Notes on a Designed Minibinder for a Bacteroidota Glutaredoxin

The target is a glutaredoxin from Bacteroidota, possibly one domain of a longer protein. Glutaredoxins are small proteins that carry out thiol-disulfide exchange.

Target sequence: MKKLELYTTFACPHCKTMKRTISEVLPEFEGQFQFSEISASSPIGYIKSLKNNIHSAPTLLIDGRVMARTALSKTELINLLKSEL

The binder is a helical minibinder of 73 residues.

Starting binder sequence: QELLEFLLATIKNDERGFYYFLKYISERGSERLRRVFFKFMSSVNVDELESNEDAYYRMKEEFFDAVLRALSQ

Here is the predicted structure of the unmutated complex.
């Protein structure tokens, strides 16, 4: 099972959209990804973001590798996740 | 010195305040404060801090003690 992490910030409209897209797509990949959201507007999340060279939101990681530094369309996300299997 | 200790304690005890303080030091801190911050960053085990509340609070105490020393001279 691969880790899928989304770094978000407070008051981030593109983050809300990306979370919705993930929730719509992830069921197609049952059991293959474990999703978690990391708030870079929190002490621990901020530290994690700096250690991963993350300076924008939303930023998507798979197993600690940065895959996108912007929101993805539903099709883009599906293709990305398929490529990681 | 007493005002500084009071301000730092206030920031330390508010998670949103602590976040903004880390961000401020990282982005706009003096050379001395940034050295404290980067030393802190190199020593932090994020996985431990996420899973152990006592480790988190000890780290925060140590960080703010270092900040106070750097500011107090």

The site on the target runs from A40 to K51. A40, S41 and S42 lie in a loop; P43, I44, Y46, I47, K48, L50 and K51 are helical. It is a mostly greasy surface, with isoleucines, a leucine, a proline and a tyrosine, edged by two lysines.

The binder meets it mainly with three helices. On helix 2, F18, Y19 and L22 cover target P43, with Y19 reaching S41, S42 and Y46 and L22 reaching Y46 and I47. K23 and S26 also meet Y46, S26 through a hydrogen bond. On helix 3, F37 touches L50, F40 touches I47, and M41 touches both while its backbone hydrogen-bonds to K51. On helix 4, V46 lies against K48 and K51, and E50 contacts I44 and forms a salt bridge with K48. Y56, on helix 5, adds a contact to I44.

Every structure and every binding outcome in these notes is predicted by computation; none has been measured in an assay. Each mutant is built from the running best and compared with it.

1. The first mutant carries two substitutions in the binder, R16G on helix 2 and F40Q on helix 3. Annotation for the binder: R16G with F40Q is predicted to make it bind the target worse. In the running best, R16 only grazes target F10, while F40 lies against target I47. In the mutant, neither G16 nor Q40 keeps a lasting contact, and the neighboring M41 loses its hold on L50. A likely reason is that glutamine is polar and a poor replacement for an aromatic ring beside an isoleucine. The two substitutions come together, so the share of each is unknown. The starting design remains the running best.

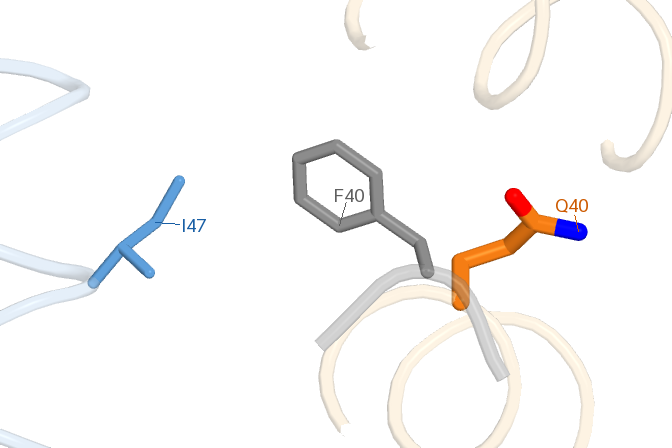
Close-up of F40Q in the binder, with the old side chain in gray, the new one in orange and target residue I47 in blue. Dashes in these pictures mark polar contacts in a single prediction; a bond that most other predictions lack is treated as absent in the text.

2. The next mutant combines K23E on helix 2 with V46S and L49W on helix 4. Here is the call for K23E, V46S and L49W: predicted binding is down, and by a wide margin. Before the change, K23 rests on target Y46, V46 lies against K48 and K51, and L49 just reaches I44. Afterward the model cannot place the binder reliably, so there are no new contacts to interpret. One plausible contribution is that serine offers much less nonpolar surface than valine to the two lysines. The triple change cannot say which substitution does the most damage. The running best is unchanged.

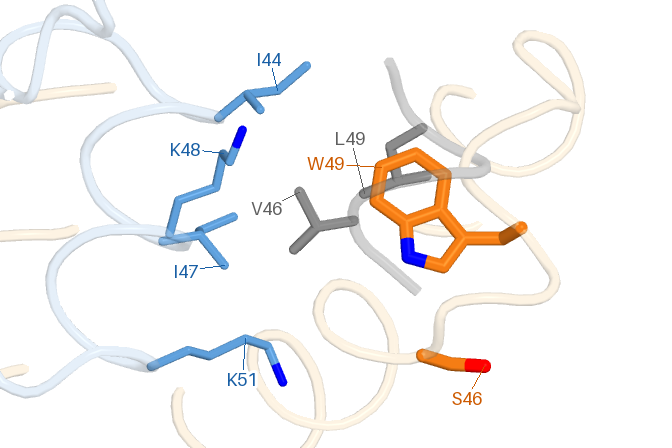
Close-up of V46S and L49W, with the variant laid onto the earlier design's pose and target residues I44, I47, K48 and K51 drawn.

3. This mutant has two substitutions on helix 2, E15D and Y19F. When E15D and Y19F are modeled together, the predicted complex with the target is essentially unaffected. Y19 begins against target S41, S42, P43 and Y46, and F19 keeps all four contacts. E15 starts at the fringe of P43, and D15 makes a fuller contact there. Phenylalanine differs from tyrosine only by the missing hydroxyl, so the ring probably does most of the work at position 19. The running best stays, with Y19 in place.

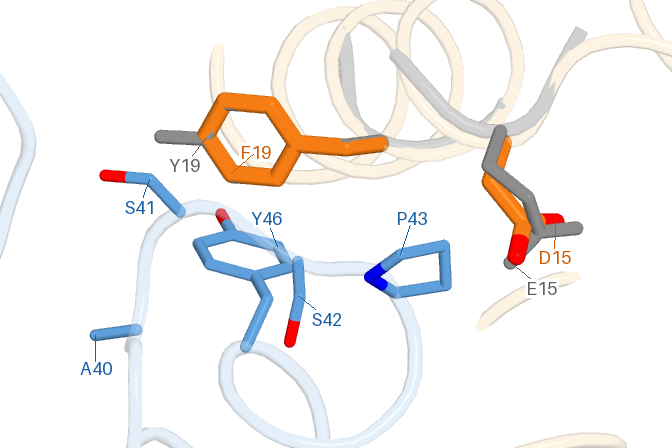
Close-up of Y19F and E15D, with target residues A40, S41, S42, P43 and Y46 drawn.

4. Here Y19F returns, joined by V44I in the loop before helix 4 and L49K on helix 4. After Y19F, V44I and L49K, the binder is predicted to bind far more loosely. F19 again holds S41, S42, P43 and Y46, so its contacts give no sign of trouble. I44 of the binder gains a backbone hydrogen bond to target K51, where V44 had only a glancing touch. K49, however, loses the slight contact that L49 had with target I44, and L22 lets go of I47. A lysine in place of a leucine near an isoleucine is a probable weakness, since its charge gains nothing there, but the blame is not isolated. The running best holds.

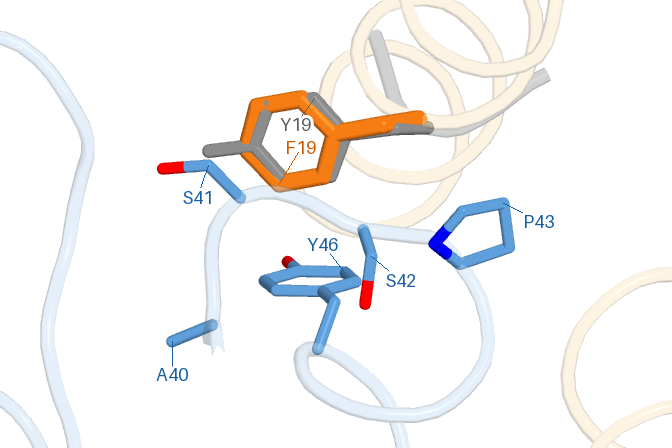
Close-up of Y19F, with target residues A40, S41, S42, P43 and Y46 drawn.

5. Three contact positions change at once: Y19V and L22Y on helix 2, and E50Y on helix 4. The short version for Y19V, L22Y and E50Y: much worse predicted binding. The original Y19 spans S41, S42, P43 and Y46; L22 fits against P43, Y46 and I47; E50 pairs its negative charge with target K48. The mutant yields no dependable arrangement of the two proteins. Replacing E50 with tyrosine removes the charge that the salt bridge needs, which probably contributes, though the other two substitutions may matter as much. The running best is still the starting design.

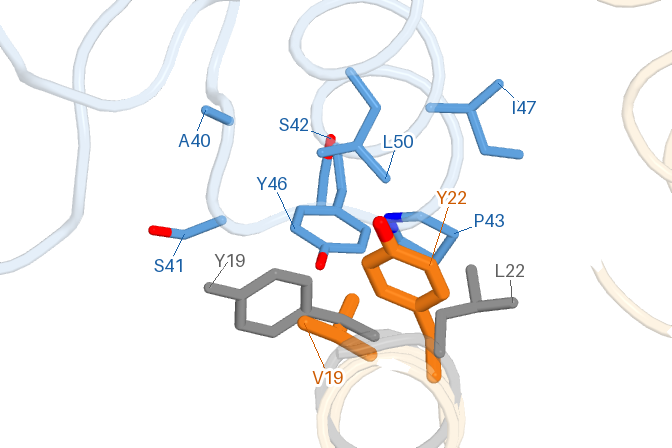
Close-up of Y19V and L22Y, with the variant laid onto the earlier design's pose and target residues A40, S41, S42, P43, Y46, I47 and L50 drawn.

6. Now M41V on helix 3 is paired with L49I on helix 4. The M41V plus L49I change is predicted to help binding. M41 touches target I47 and L50; V41 keeps L50 but gives up I47, and its backbone still hydrogen-bonds to K51. V44 of the binder now makes contact with I47 instead. I49 grazes target I44 just as L49 did. Both new residues remain nonpolar, which suits this greasy surface, but the contacts do not show clearly why the pair does better. This mutant becomes the running best, so V41 and I49 are carried forward.

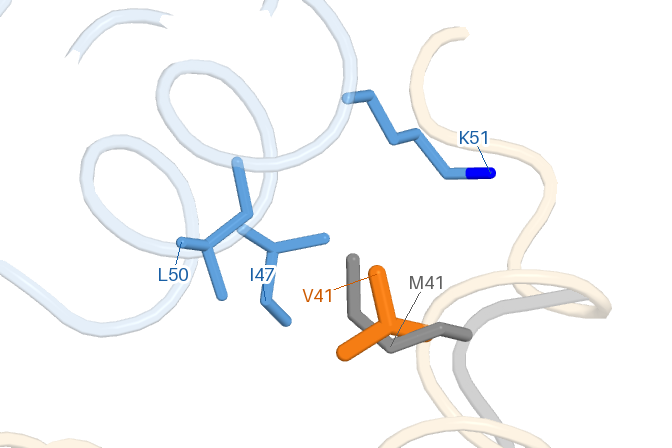
Close-up of M41V, with target residues I47, L50 and K51 drawn.

7. The substitutions are K23M on helix 2 and V41D and S42Y on helix 3. Annotation for the binder: K23M, V41D and S42Y together are predicted to make it bind the target much worse. M23 still lies on target Y46, as K23 did. D41 keeps the backbone hydrogen bond to K51 but loses the side-chain contact with L50. Y42 has no lasting contact where the binder's S42 had a faint one with K51, and V44 comes away from I47. The likeliest single problem is a charged aspartate in place of a nonpolar residue near a leucine, although the three changes are not separated. The running best is kept.

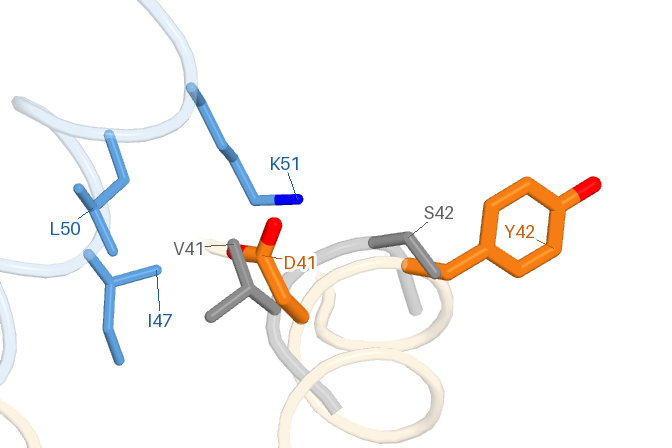
Close-up of V41D and S42Y, with target residues I47, L50 and K51 drawn.

8. Helix 3 takes three substitutions, F40V, V41I and S42I. Here is the call for F40V, V41I and S42I: predicted binding is flat. V40 loses the contact that F40 had with target I47, and V44 loses its own contact there. Yet I41 now covers I47, and I42 reaches L50 while its backbone hydrogen-bonds to K51. The nonpolar contacts seem to be redistributed rather than lost, which may explain the even result. The running best does not change.

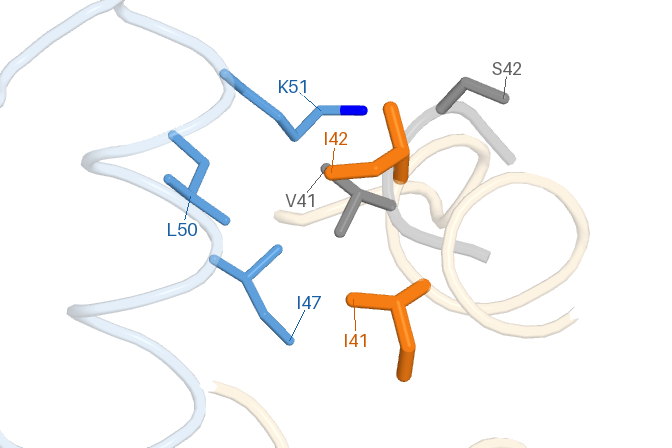
Close-up of V41I and S42I, with target residues I47, L50 and K51 drawn.

9. Two aromatic positions change: F40Y on helix 3 and Y56R on helix 5. When F40Y and Y56R are modeled, the complex with the target is predicted to be destabilized. Y40 still meets I47, and R56 still meets I44, so both direct contacts survive. The differences appear nearby: V41 moves from L50 to K51, V44 drops I47, and E50 no longer lies along K48. Arginine's charge is probably a poor match for target I44, even with contact retained, but F40Y may share the cost. The running best stands.

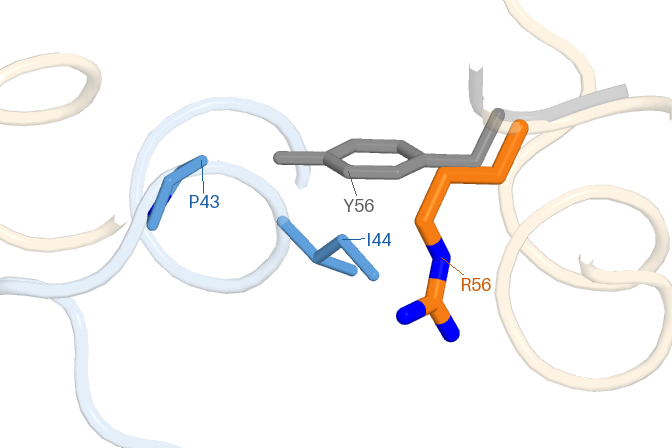
Close-up of Y56R, with target residues P43 and I44 drawn.

10. This mutant joins E15M and Y19I on helix 2 with F40M on helix 3. After E15M, Y19I and F40M, the binder is predicted to bind more loosely. I19 reaches the same four target residues as Y19: S41, S42, P43 and Y46. M15 loses the faint touch on P43, M40 loses I47, and E50 no longer lies along K48. Isoleucine has no aromatic ring to offer Y46 and P43, which may weaken that patch even though the contacts are still present. The loss at position 40 is an equally open explanation. The running best remains.

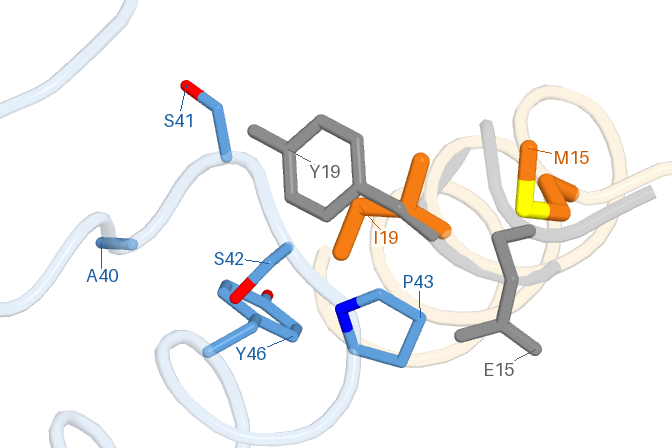
Close-up of Y19I and E15M, with target residues A40, S41, S42, P43 and Y46 drawn.

11. All three substitutions fall on helix 2: E15H, Y20K and L22A. The short version for E15H, Y20K and L22A: much worse predicted binding. E15 and Y20 sit at the edge, with slight touches on target P43 and F10. L22 is far more engaged, lying against P43, Y46 and I47. The mutant has no trustworthy predicted placement. Alanine is too small to fill leucine's space, so L22A is a reasonable suspect, but not a proven one. The running best carries on.

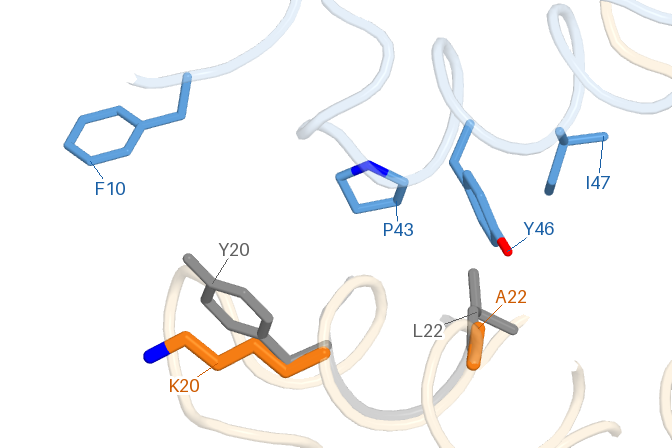
Close-up of L22A and Y20K, with target residues F10, P43, Y46 and I47 drawn.

12. Y19F on helix 2 appears again, this time with S42G on helix 3. The Y19F and S42G change is predicted to be neutral for binding. F19 keeps S41, S42, P43 and Y46 of the target, and G42 brushes K51 as the binder's S42 did. The loss of two small polar groups seems to cost nothing noticeable, in line with their minor role in the contacts. The running best keeps Y19 and S42.

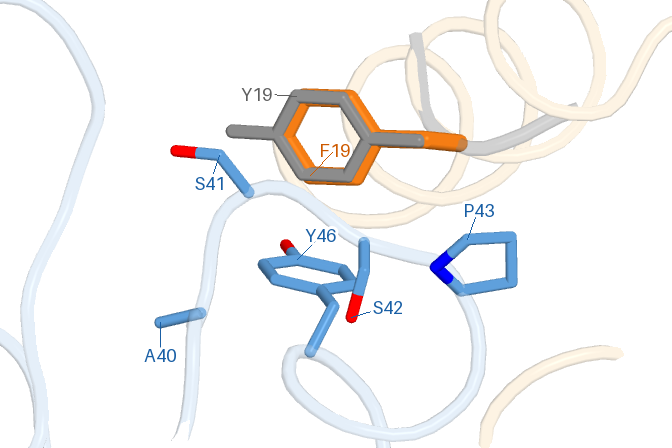
Close-up of Y19F, with target residues A40, S41, S42, P43 and Y46 drawn.

13. The three substitutions are E2S on helix 1, S26A on helix 2 and S51E on helix 4. Annotation for the binder: E2S, S26A and S51E are predicted to make it bind the target no differently. Positions 2 and 51 have no lasting target contact before or after. S26 does: it hydrogen-bonds to Y46 and lies against it, whereas A26 only skims that tyrosine. Alanine cannot make the side-chain hydrogen bond, so that bond is probably worth little here, unless one of the distant changes masks a cost. The running best stays put.

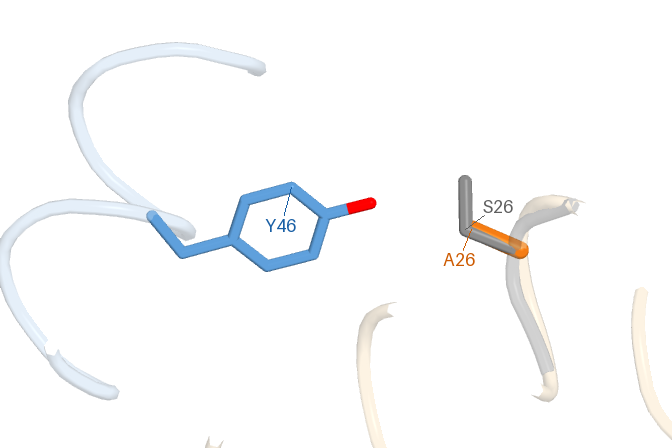
Close-up of S26A, with target residue Y46 drawn.

14. Two residues at the rim of helix 2 change, R16L and Y20V. Here is the call for R16L and Y20V: predicted binding is flat. Both R16 and Y20 graze target F10, and neither L16 nor V20 keeps that touch. Contacts this slight probably contribute little, so losing them changes little. The running best is retained.

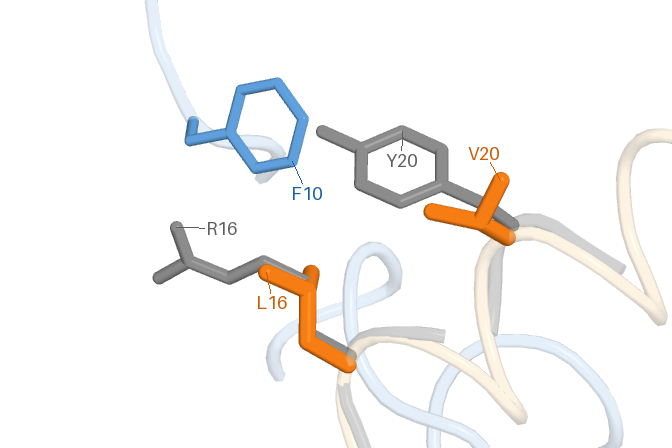
Close-up of R16L and Y20V, with target residue F10 drawn.

15. V44I in the loop is combined with Y56E on helix 5. When V44I and Y56E are modeled, the complex with the target is predicted to be destabilized. Binder I44 does well on paper: it keeps I47 and the backbone hydrogen bond to K51, and adds side-chain contact with K51. E56, by contrast, has no lasting contact with target I44, where Y56 had one. V41 also moves off L50 and onto K51, while E15 gains P43. Swapping an aromatic ring for a negative charge beside an isoleucine is the likelier cause. The running best is unaltered.

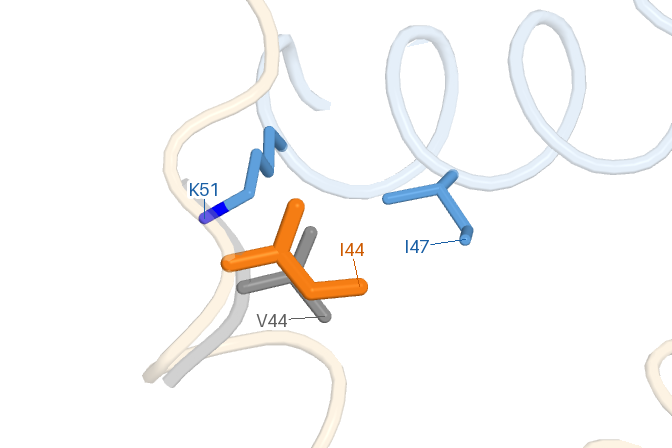
Close-up of V44I, with target residues I47 and K51 drawn.

16. This mutant has F18E on helix 2, F37I on helix 3 and V44M in the loop. After F18E, F37I and V44M, the binder is predicted to bind much more loosely. F18 had covered target P43, F37 had covered L50, and V44 had met I47 while its backbone bonded to K51. With all three changed, the prediction gives no reliable interface. Glutamate puts a charge where a ring had met proline, a probable liability, though the triple change hides the individual effects. The running best is not replaced.

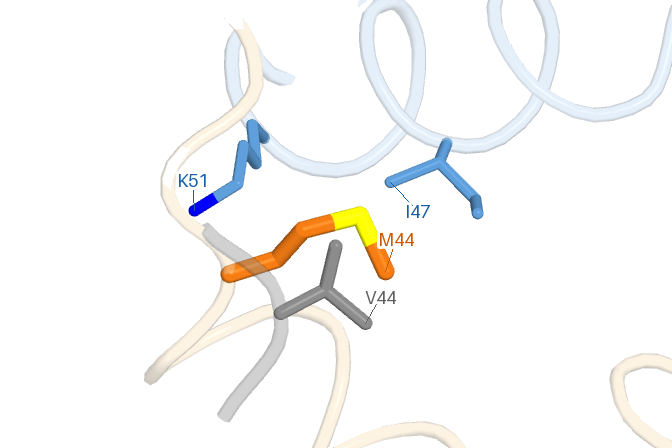
Close-up of V44M, with target residues I47 and K51 drawn.

17. Y19F on helix 2 is now paired with F37N on helix 3. The short version for Y19F and F37N: worse predicted binding. F19 holds its usual four target residues, S41, S42, P43 and Y46. N37 merely grazes L50, where F37 had a solid contact. Since Y19F came out level in two earlier pairs, suspicion falls on F37N: asparagine is small and polar, a weak partner for leucine. The running best continues with F37.

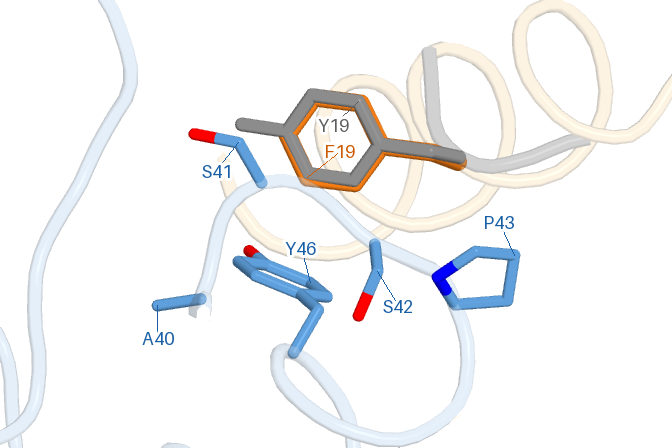
Close-up of Y19F, with target residues A40, S41, S42, P43 and Y46 drawn.

18. Y19F and L22M on helix 2 are joined by D65A on helix 5. The Y19F, L22M and D65A change is predicted to help binding. F19 keeps S41, S42, P43 and Y46, and M22 keeps P43, Y46 and I47 just as L22 did. Position 65 has no lasting target contact with either residue. E15 gains P43, while S26 gives up its packing on Y46 but keeps the hydrogen bond. Methionine is a nonpolar stand-in for leucine, so the fit is unsurprising, but the contacts do not account for the gain. This mutant becomes the running best, carrying F19, M22 and A65 along with V41 and I49.

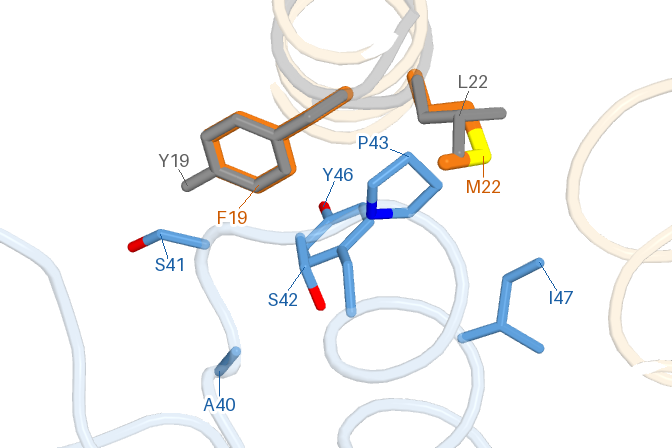
Close-up of Y19F and L22M, with target residues A40, S41, S42, P43, Y46 and I47 drawn.

19. The substitutions are S26I on helix 2, V41M on helix 3 and I49K on helix 4. Annotation for the binder: S26I, V41M and I49K are predicted to make it bind the target much worse. M41 gains contacts, touching I47, L50 and K51. I26 loses the hydrogen bond to Y46 and only skims it, and K49 loses its slight touch on target I44. The binder's S42 also loses its backbone bond to K51, and V44 releases I47. A charged lysine near an isoleucine is again a plausible culprit, but S26I is not excluded. The running best is unchanged.

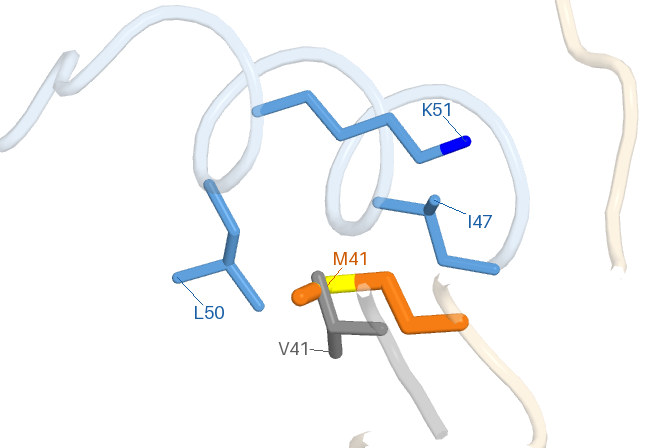
Close-up of V41M, with target residues I47, L50 and K51 drawn.

The overall best is therefore mutant 18, which is predicted to bind better than the starting design. It differs from the start by Y19F, L22M, M41V, L49I and D65A.

Final binder sequence: QELLEFLLATIKNDERGFFYFMKYISERGSERLRRVFFKFVSSVNVDEIESNEDAYYRMKEEFFAAVLRALSQ

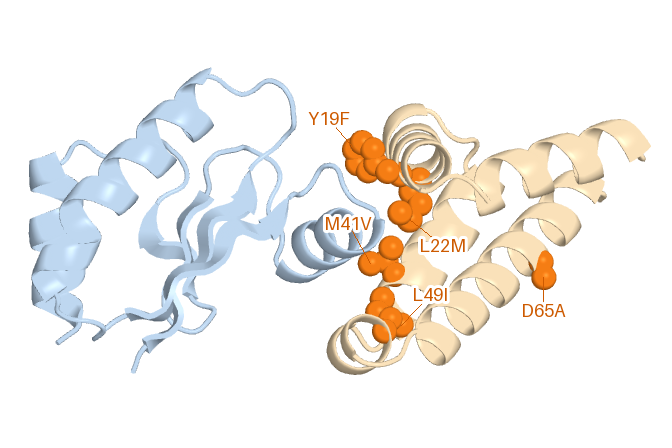
The whole final complex, with the target in pale blue, the binder in pale orange and the side chains that differ from the start shown as orange spheres.

What does this target want from a binder? The predictions favor a nonpolar face with a few well-placed polar partners. On helix 2, position 19 favors an aromatic ring against S41, S42, P43 and Y46: phenylalanine serves as well as tyrosine, while valine and isoleucine appear only in mutants predicted to do worse. Position 22 favors leucine or methionine over P43, Y46 and I47; alanine and tyrosine both appear in heavy predicted losses, though never alone. F18 is best left on P43, and the one glutamate tried there came with a large loss.

On helix 3, F37 belongs on L50. Position 41 accepts valine or isoleucine, and aspartate is best avoided. Position 40 is less settled: valine is tolerated when isoleucines arrive beside it, while glutamine, tyrosine and methionine all sit in weaker mutants.

Near the lysines, the predictions favor keeping V46 on K48 and K51 and E50 as the salt-bridge partner of K48. Near I44, Y56 is favored over either charge, and position 49 favors leucine or isoleucine; lysine there accompanies a large loss both times. The hydrogen bond from S26 and the grazing contacts to F10 look dispensable. Most of these substitutions were modeled in company, so the lessons are leanings, strongest where several mutants agree.